# Shaping a minibinder for a Sphingomonas PqqD family chaperone

Target sequence: MAPLPHFRAEPYAVHPVIATADDMTLLFHRASGETHLLAAPMPDMLELLGEAPDTAAGLTARLCDRLGIAVDEEAGTVVSHRLAELEAAGLVWRD

Starting binder sequence: SEREREREEREELARNAPSIGRLFDEFLRGAEEPEGEEERERELLEELAAIVGRNPRVLRMLRRMYRQIVRKLREEAR

Co-folded model of the target and the binder:
């Protein structure tokens, strides 16, 4: 059975210029000129992956710990869907 | 309800996030220069309204984020 993929992001503090309003975040990367509009919990996910790569399950556990909520199946599903969106945006990649 | 309306607004933003990002990419080029700032912001908001509708709460949120980025870019350029 193949090992589960590990997801990565660039260290959060390195390049982005960030703005927030309400529960939305706007990331602007000066070097590429690319801008991304993100809903919760995607900014937290990027921050966590920038600190250390992880599997979807590992990231779910770290995210729930940060947010002070219990890990459950719904949390895992949300994280998986948001990882796909971040991958499509080029903000996250797999090993 | 207010909670339901907010959820619908967030879903609309999520659906249009790539297009919103592309508009920000365009309008943030050269945003370090203060000349023409009001016109640029007005034009951006008109383009955003064409994408997400003329919901004042959504447009004010997007304007607020735009202004934060512009301010930070100008501070870094000094």
């Amino acid at each position: 059975m193949a090992p589960l993929p590990h997801f990565r992001a660039e260290p959060y503090a390195v390049h982005p210029v960030i703005a927030t309003a309400d529960d939305m975040t706007l990331l602007f990367h000066r070097a590429s000129g690319e801008t991304h509009l993100l809903a919760a919990p995607m900014p937290d996910m990027l921050e966590l992956l920038g600190e250390a790569p992880d599997t979807a399950a590992g990231l779910t556990a770290r995210l729930c710990d940060r947010l002070g909520i219990a890990v459950d199946e719904e949390a895992g599903t949300v994280v998986s869907h948001r990882l796909a969106e971040l991958e499509a945006a080029g903000l996250v990649w797999r090993d | 309800s207010e909670r339901e309306r907010e959820r619908e607004e967030r879903e609309e933003l999520a659906r249009n996030a790539p297009s919103i990002g592309r508009l920000f990419d365009e309008f943030l080029r050269g945003a370090e220069e203060p000349e023409g700032e009001e016109e640029r912001e007005r034009e951006l908001l008109e383009e955003l309204a064409a994408i997400v509708g003329r919901n004042p709460r959504v447009l004010r949120m997007l304007r607020r984020m735009y202004r934060q980025i512009v301010r930070k870019l100008r501070e870094e350029a000094r």

The target was an HPr-rel-A system PqqD family peptide chaperone from Sphingomonas, or possibly one domain of it. The site centred on strands bearing the nonpolar residues I18, A19, A21, M24, L26, F28 and L37, along with T20 and T35. Around them lay the charged loop residues D22, D23 and R30, and a helix carrying R82 and E85. The 78-residue binder met this surface with helices 1 and 3.

All structures and effects described here came from computational prediction, and real binding may differ. Every mutation was in the binder, and each variant was compared with the parent sequence, meaning the best design up to that point.

## 1. A14E

Binder A14, in helix 1, had no consistent contact with the target. Glutamate there was predicted to be very harmful. No reliable binding pose emerged, so contacts could not explain the result.

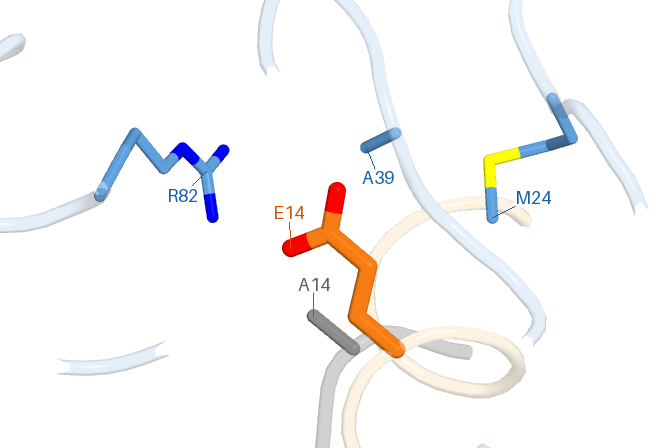
A14E with target M24, A39 and R82, showing the old side chain in gray, the new one in orange and target residues in blue. Here and below, any dashes link polar atoms that lie close in one sampled model; the text follows the consensus of the predictions, so the two can differ.

## 2. K72W

In helix 3, K72 lay against target V17 and hydrogen-bonded to the backbone of I18. With tryptophan, predicted affinity was far lower. The binder's placement became uncertain, perhaps because a bulky ring could not substitute for a slender, flexible hydrogen-bond donor.

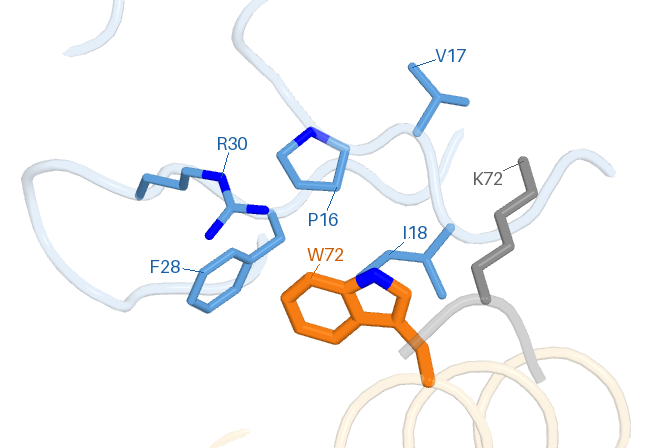
K72W with target V17, I18 and F28.

## 3. A14E/E32R/Q68E

A14 and loop residue E32 had no regular partners, while Q68 in helix 3 touched target A19 and hydrogen-bonded to the T20 backbone. The modelled interface deteriorated. E14 reached target A39 and formed a salt bridge with R82, but E68 lost the backbone bond and R32 sat near target R30. The missing bond and repulsion between arginines may have outweighed the new bridge.

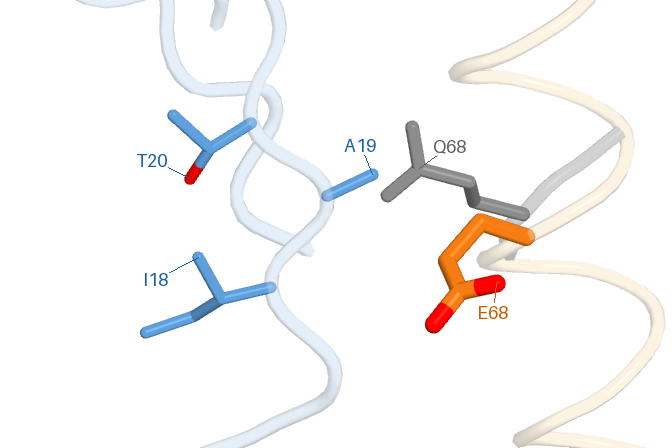
Q68E with target I18, A19 and T20.

## 4. R10D/E76G

R10 in helix 1 rested on target D23 and M24 and formed a salt bridge with D23, while E76 in helix 3 paired with target R30. These mutations were expected to hurt badly. No dependable pose remained. Aspartate probably repelled the acidic loop, and glycine may have loosened the helix.

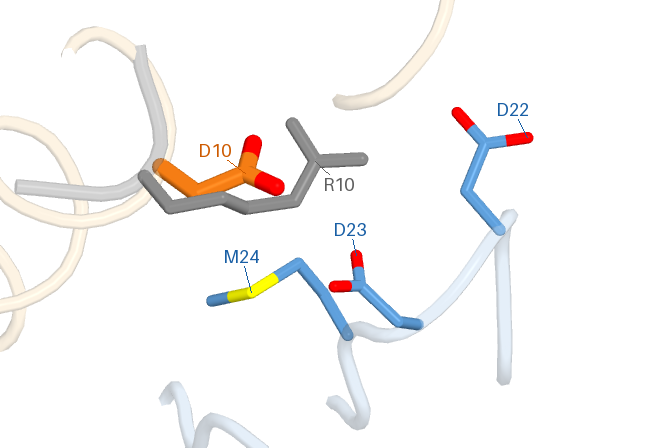
R10D, superimposed on the parent's pose, with target D22, D23 and M24.

## 5. R10F/D25R/E32Q

R10 paired with target D23, and E32 had no stable partner. D25, in helix 1, touched target E34 and hydrogen-bonded to both the backbone and side chain of T35. Predicted affinity fell sharply. The complex could not be modelled with confidence, possibly because two polar anchors had changed at once.

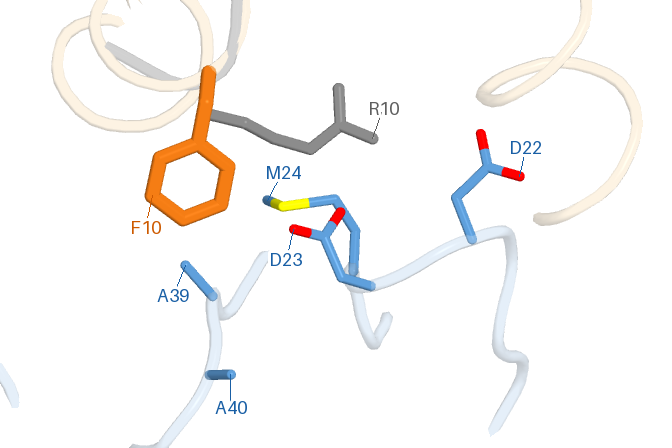
R10F, overlaid on the parent's pose, with target D22, D23 and M24.

## 6. M61H/K72F

On helix 3, M61 covered target A21, D22 and M24, while K72 engaged target V17 and the I18 backbone. The pair was predicted to be very harmful, and the pose was uncertain. Rigid rings may have fitted poorly where flexible chains had been, and phenylalanine's side chain could offer no hydrogen bond.

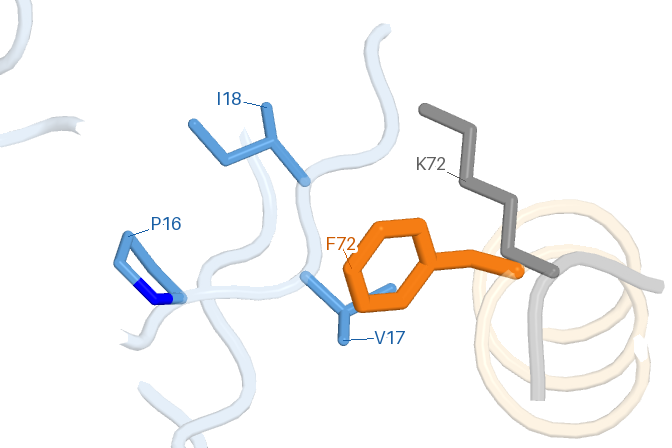
K72F, placed on the parent's pose, with target P16, V17 and I18.

## 7. D25E/R64A/E76A

D25 hydrogen-bonded to target T35, while R64 and E76 in helix 3 formed salt bridges with target D22 and R30, respectively. The modelled interface deteriorated severely, leaving no trustworthy pose. Alanine could sustain neither bridge, and the longer glutamate may have misaligned the bonds to T35.

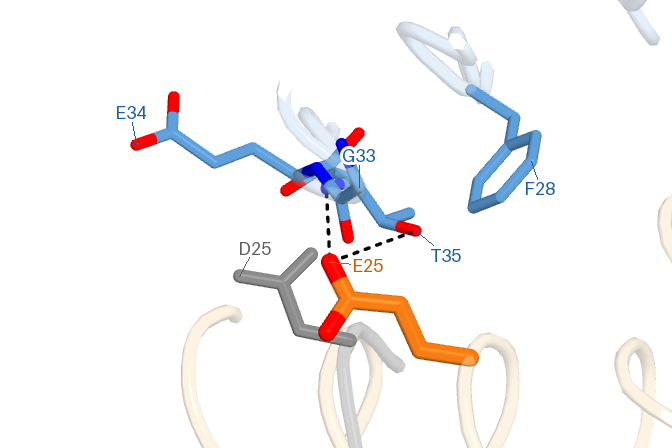
D25E with target G33, E34 and T35.

## 8. M65L

M65 in helix 3 spread across target A19, T20, A21, M24, T25, L26 and L37. Leucine was predicted to be helpful, and this variant replaced the starting design as the parent sequence. L65 touched only A19, T20, A21 and L26, while binder D25 gained packing against target T35. A less flexible, helix-favoring side chain probably fitted this patch better despite its shorter reach.

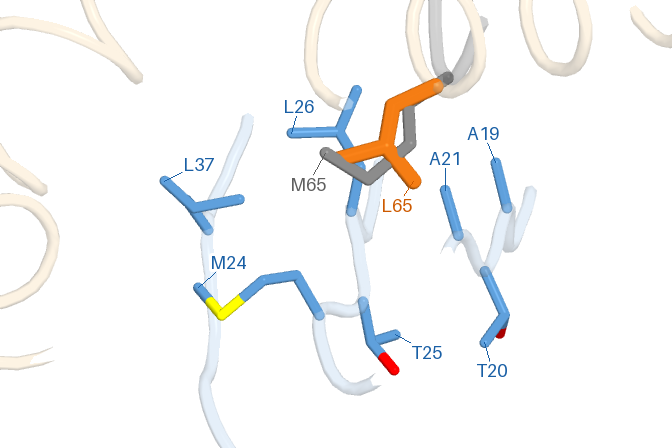
M65L with target A19, T20, A21, M24 and L26.

## 9. D25S/E26K

D25 lay against target E34 and T35 and hydrogen-bonded to T35, whereas its neighbor E26 had no lasting contact. Predicted affinity was higher, so both mutations were carried forward. S25 kept the bonds to T35 and added one to the target G33 backbone, while K26 found no partner. Removing negative charge near target E34 may have helped, although neither mutation was tested alone.

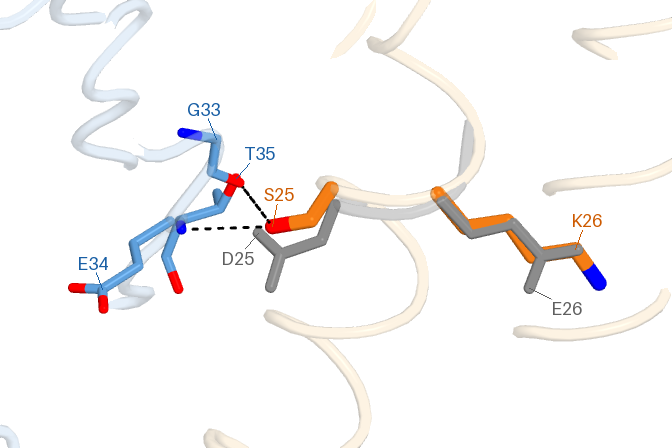
D25S/E26K with target G33, E34 and T35.

## 10. A14E/I69A

A14 still lacked a partner, while I69 in helix 3 contacted target V17, I18, A19 and F28. The modelled interface improved, and both mutations entered the parent sequence.

E14 touched target A39 and bridged to R82. A69 retained only target I18, against which binder K72 and L73 now also packed. Binder S25 lost its bonds to G33 and the T35 side chain, and binder L28 left target F28. The smaller alanine may have let the helices settle differently. Since A14E alone had been predicted to be very harmful, its effect apparently depended on the surrounding sequence.

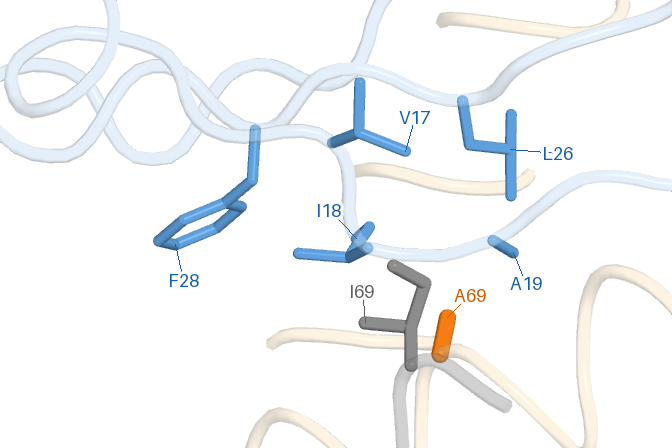
I69A with target V17, I18, A19 and F28.

## 11. R64S/K72E

R64 formed a salt bridge with target D22, and K72 leaned on target I18. This combination was expected to hurt. E72 still touched I18, but S64 made no consistent contact. Losing the bridge was a plausible cause, though the charge reversal at 72 could have contributed.

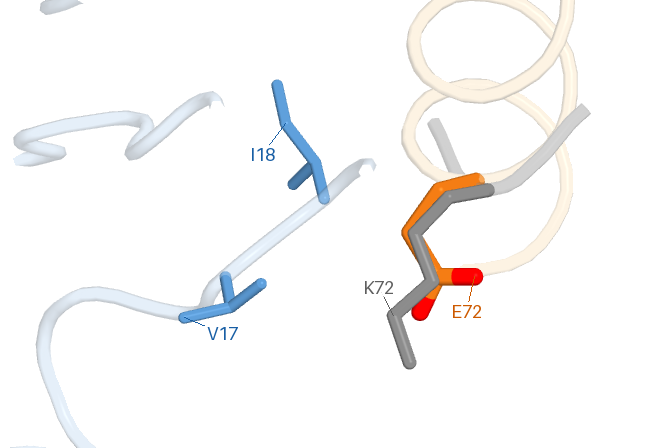
K72E with target V17 and I18.

## 12. E33D/M61L/E76L

Binder loop residue E33 had no regular contact, M61 touched target A21 and M24, and E76 paired with target R30. Predicted affinity rose, and the variant became the parent sequence. D33 remained unengaged, L61 rested on target A21 and D22, and L76 only grazed target P16, I18 and R30. The R30 bridge was thus dispensable here. The leucines may have stabilized helix 3, but the contacts gave no clear explanation.

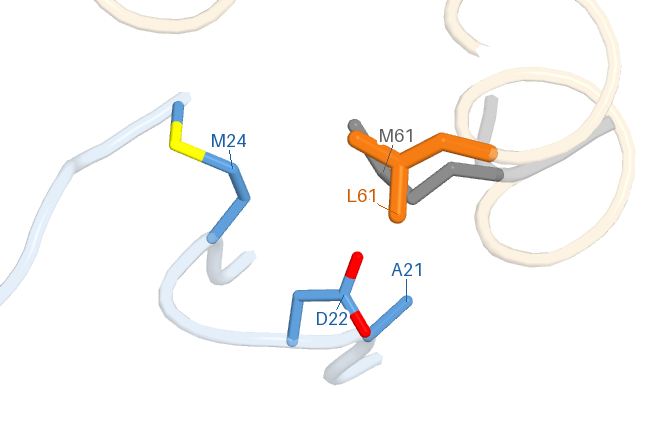
M61L with target A21, D22 and M24.

## 13. L13F/E14Q

In helix 1, L13 touched target M24, while E14 met target A39 and bridged to R82, close to the like-charged E85. The mutations were predicted to be strongly harmful. F13 reached both M24 and L37, but Q14 scarcely met A39 or R82. The added packing probably could not compensate for the lost salt bridge.

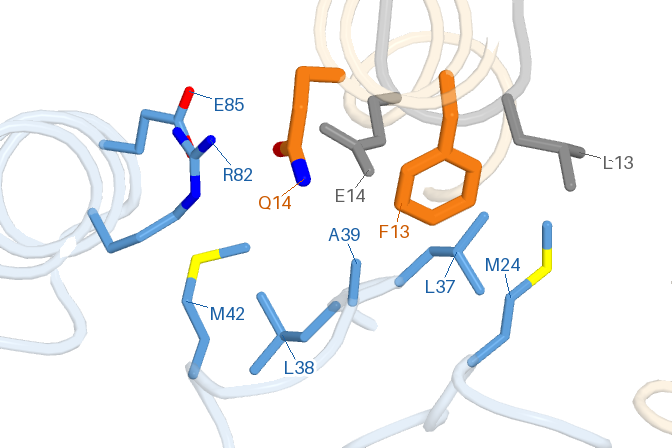
L13F/E14Q with target M24, L37, A39 and R82.

## 14. E14Q/L61F/A69I

E14 paired with target R82, L61 lay on target A21 and D22, and A69 touched target I18. Predicted affinity was much lower, and no convincing pose was found. Neutralizing E14 while enlarging two residues on helix 3 may have both removed an anchor and crowded the interface.

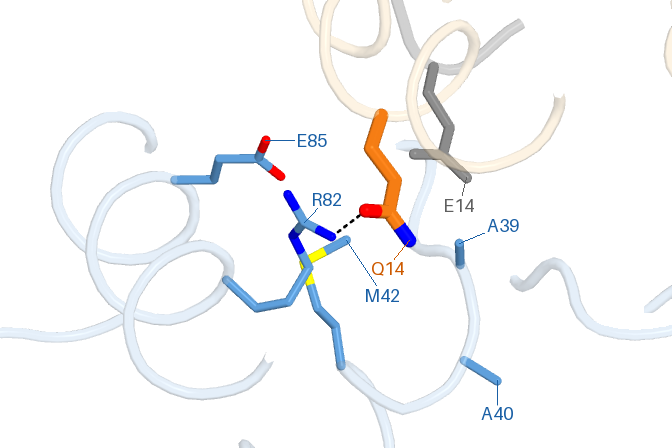
E14Q with target A39, R82 and E85.

## 15. F24W

F24 in helix 1 sat against target L26 and T35. Tryptophan was expected to hurt greatly. The binder could no longer be placed reliably, suggesting that the double ring was too large for the space.

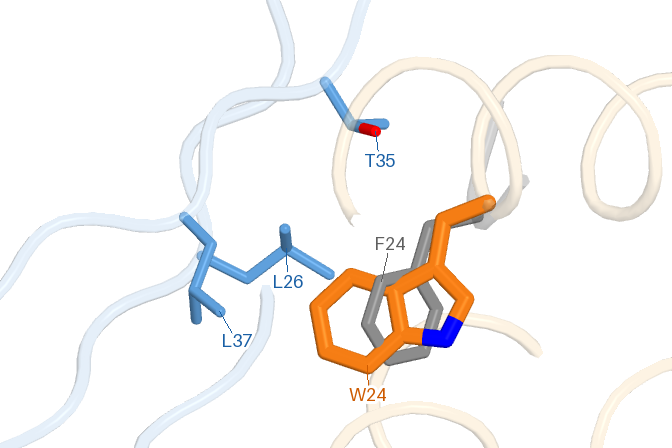
F24W with target L26, T35 and L37.

## 16. F24I

The same phenylalanine, on target L26 and T35, became isoleucine. This was predicted to be harmless but no real gain, and the parent sequence kept F24. I24 touched L26 alone. Nonpolar contact with L26 seemed sufficient, provided the side chain was not oversized.

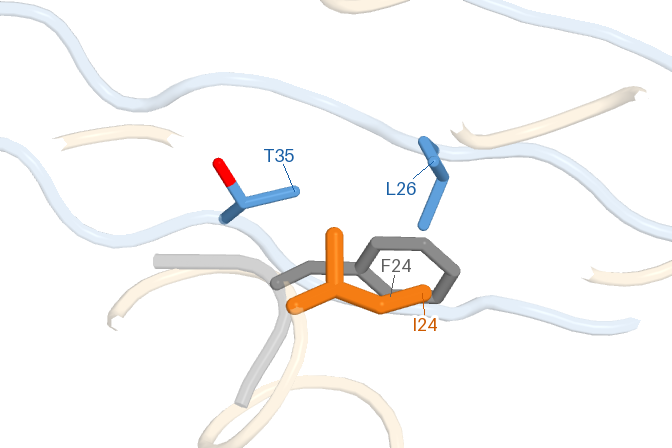
F24I with target L26 and T35.

## 17. R10S/E14V/L65V

R10 and E14 bridged to target D23 and R82, and L65 covered target A19, T20, A21 and L26. The modelled interface deteriorated markedly. S10 disengaged, V14 only brushed A39 and R82, and V65 kept just L26. Binder F24 and L28 also lost target T35. Weaker central packing probably compounded the loss of both bridges.

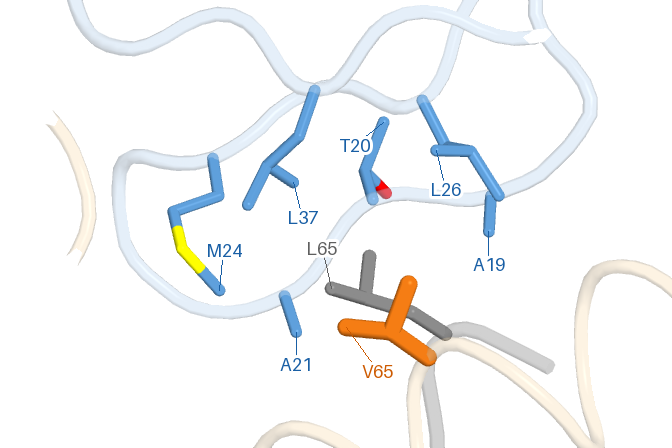
L65V with target A19, T20, A21 and L26.

## 18. Q68E

Q68 touched target A19 and hydrogen-bonded to the T20 backbone. Predicted affinity was lower with glutamate. E68 kept both contacts, while elsewhere R10 gained a bridge to target D22 and S25 a bond to target T35. Binder L28 and L73, however, lost target T35 and I18, respectively. These mixed changes left the cause unclear, though a charge against the strand may have been costly to desolvate.

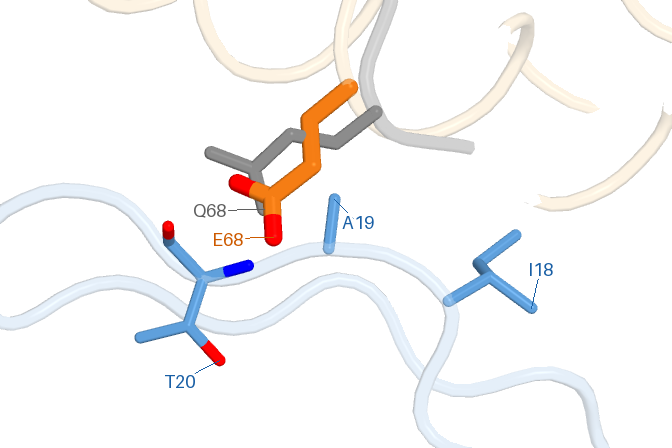
Q68E beside target I18, A19 and T20.

## 19. R10K/L28E

R10 bridged to target D23 and touched M24, while L28 in helix 1 rested on target T35. The pair was predicted to be harmful. K10 kept the bridge, E28 hydrogen-bonded to T35, and L76 gained target P16. Yet neither K10 nor L13 packed against M24, and L61 left A21 and D22. The polar contacts probably could not offset this lost packing.

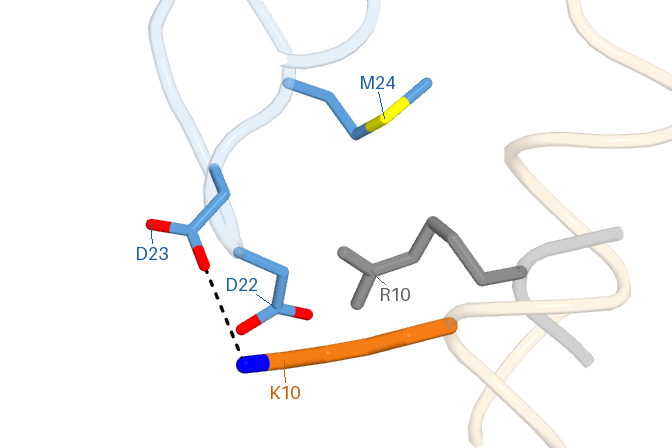
R10K with target D22, D23 and M24.

## What the target wanted from a binder

The best design was variant 12, carrying A14E/D25S/E26K/E33D/M61L/M65L/I69A/E76L. Its interface was confidently modelled and predicted to be far better than the starting one.

Final sequence: SEREREREEREELERNAPSIGRLFSKFLRGAEDPEGEEERERELLEELAAIVGRNPRVLRLLRRLYRQAVRKLRELAR

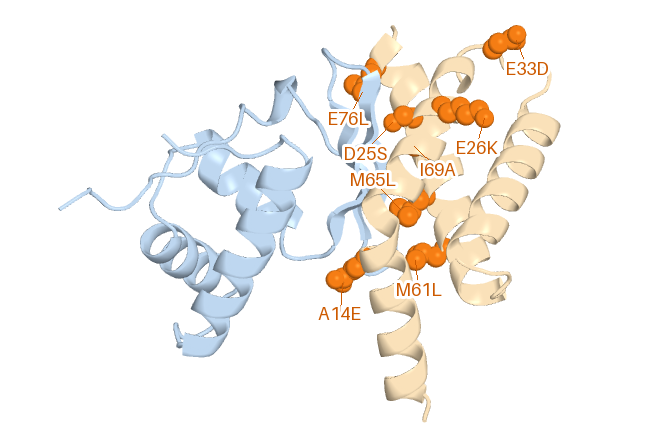
The final complex, with the target in pale blue, the binder in pale orange and side chains that differ from the start as orange spheres.

The predictions favored moderately sized nonpolar side chains over the target's strands: leucine at binder position 65, and phenylalanine or isoleucine at 24. Binder L13, A17, I20, L28, L61 and L73 extended this surface, and a small A69 sat with K72 against target I18. Neutral polar S25 and Q68 hydrogen-bonded to the target backbone at T35 and T20.

At the rim, the predictions favored complementary charges, with binder R10, R64 and E14 facing target D23, D22 and R82. These preferences, like those at 25, 61 and 69, came from combined mutations, and E14 was favored only when introduced alongside I69A in a later parent. The predictions argued against tryptophan at 24 or 72, glutamate at 68, and combinations that removed those three salt bridges or traded nonpolar packing for polar contacts.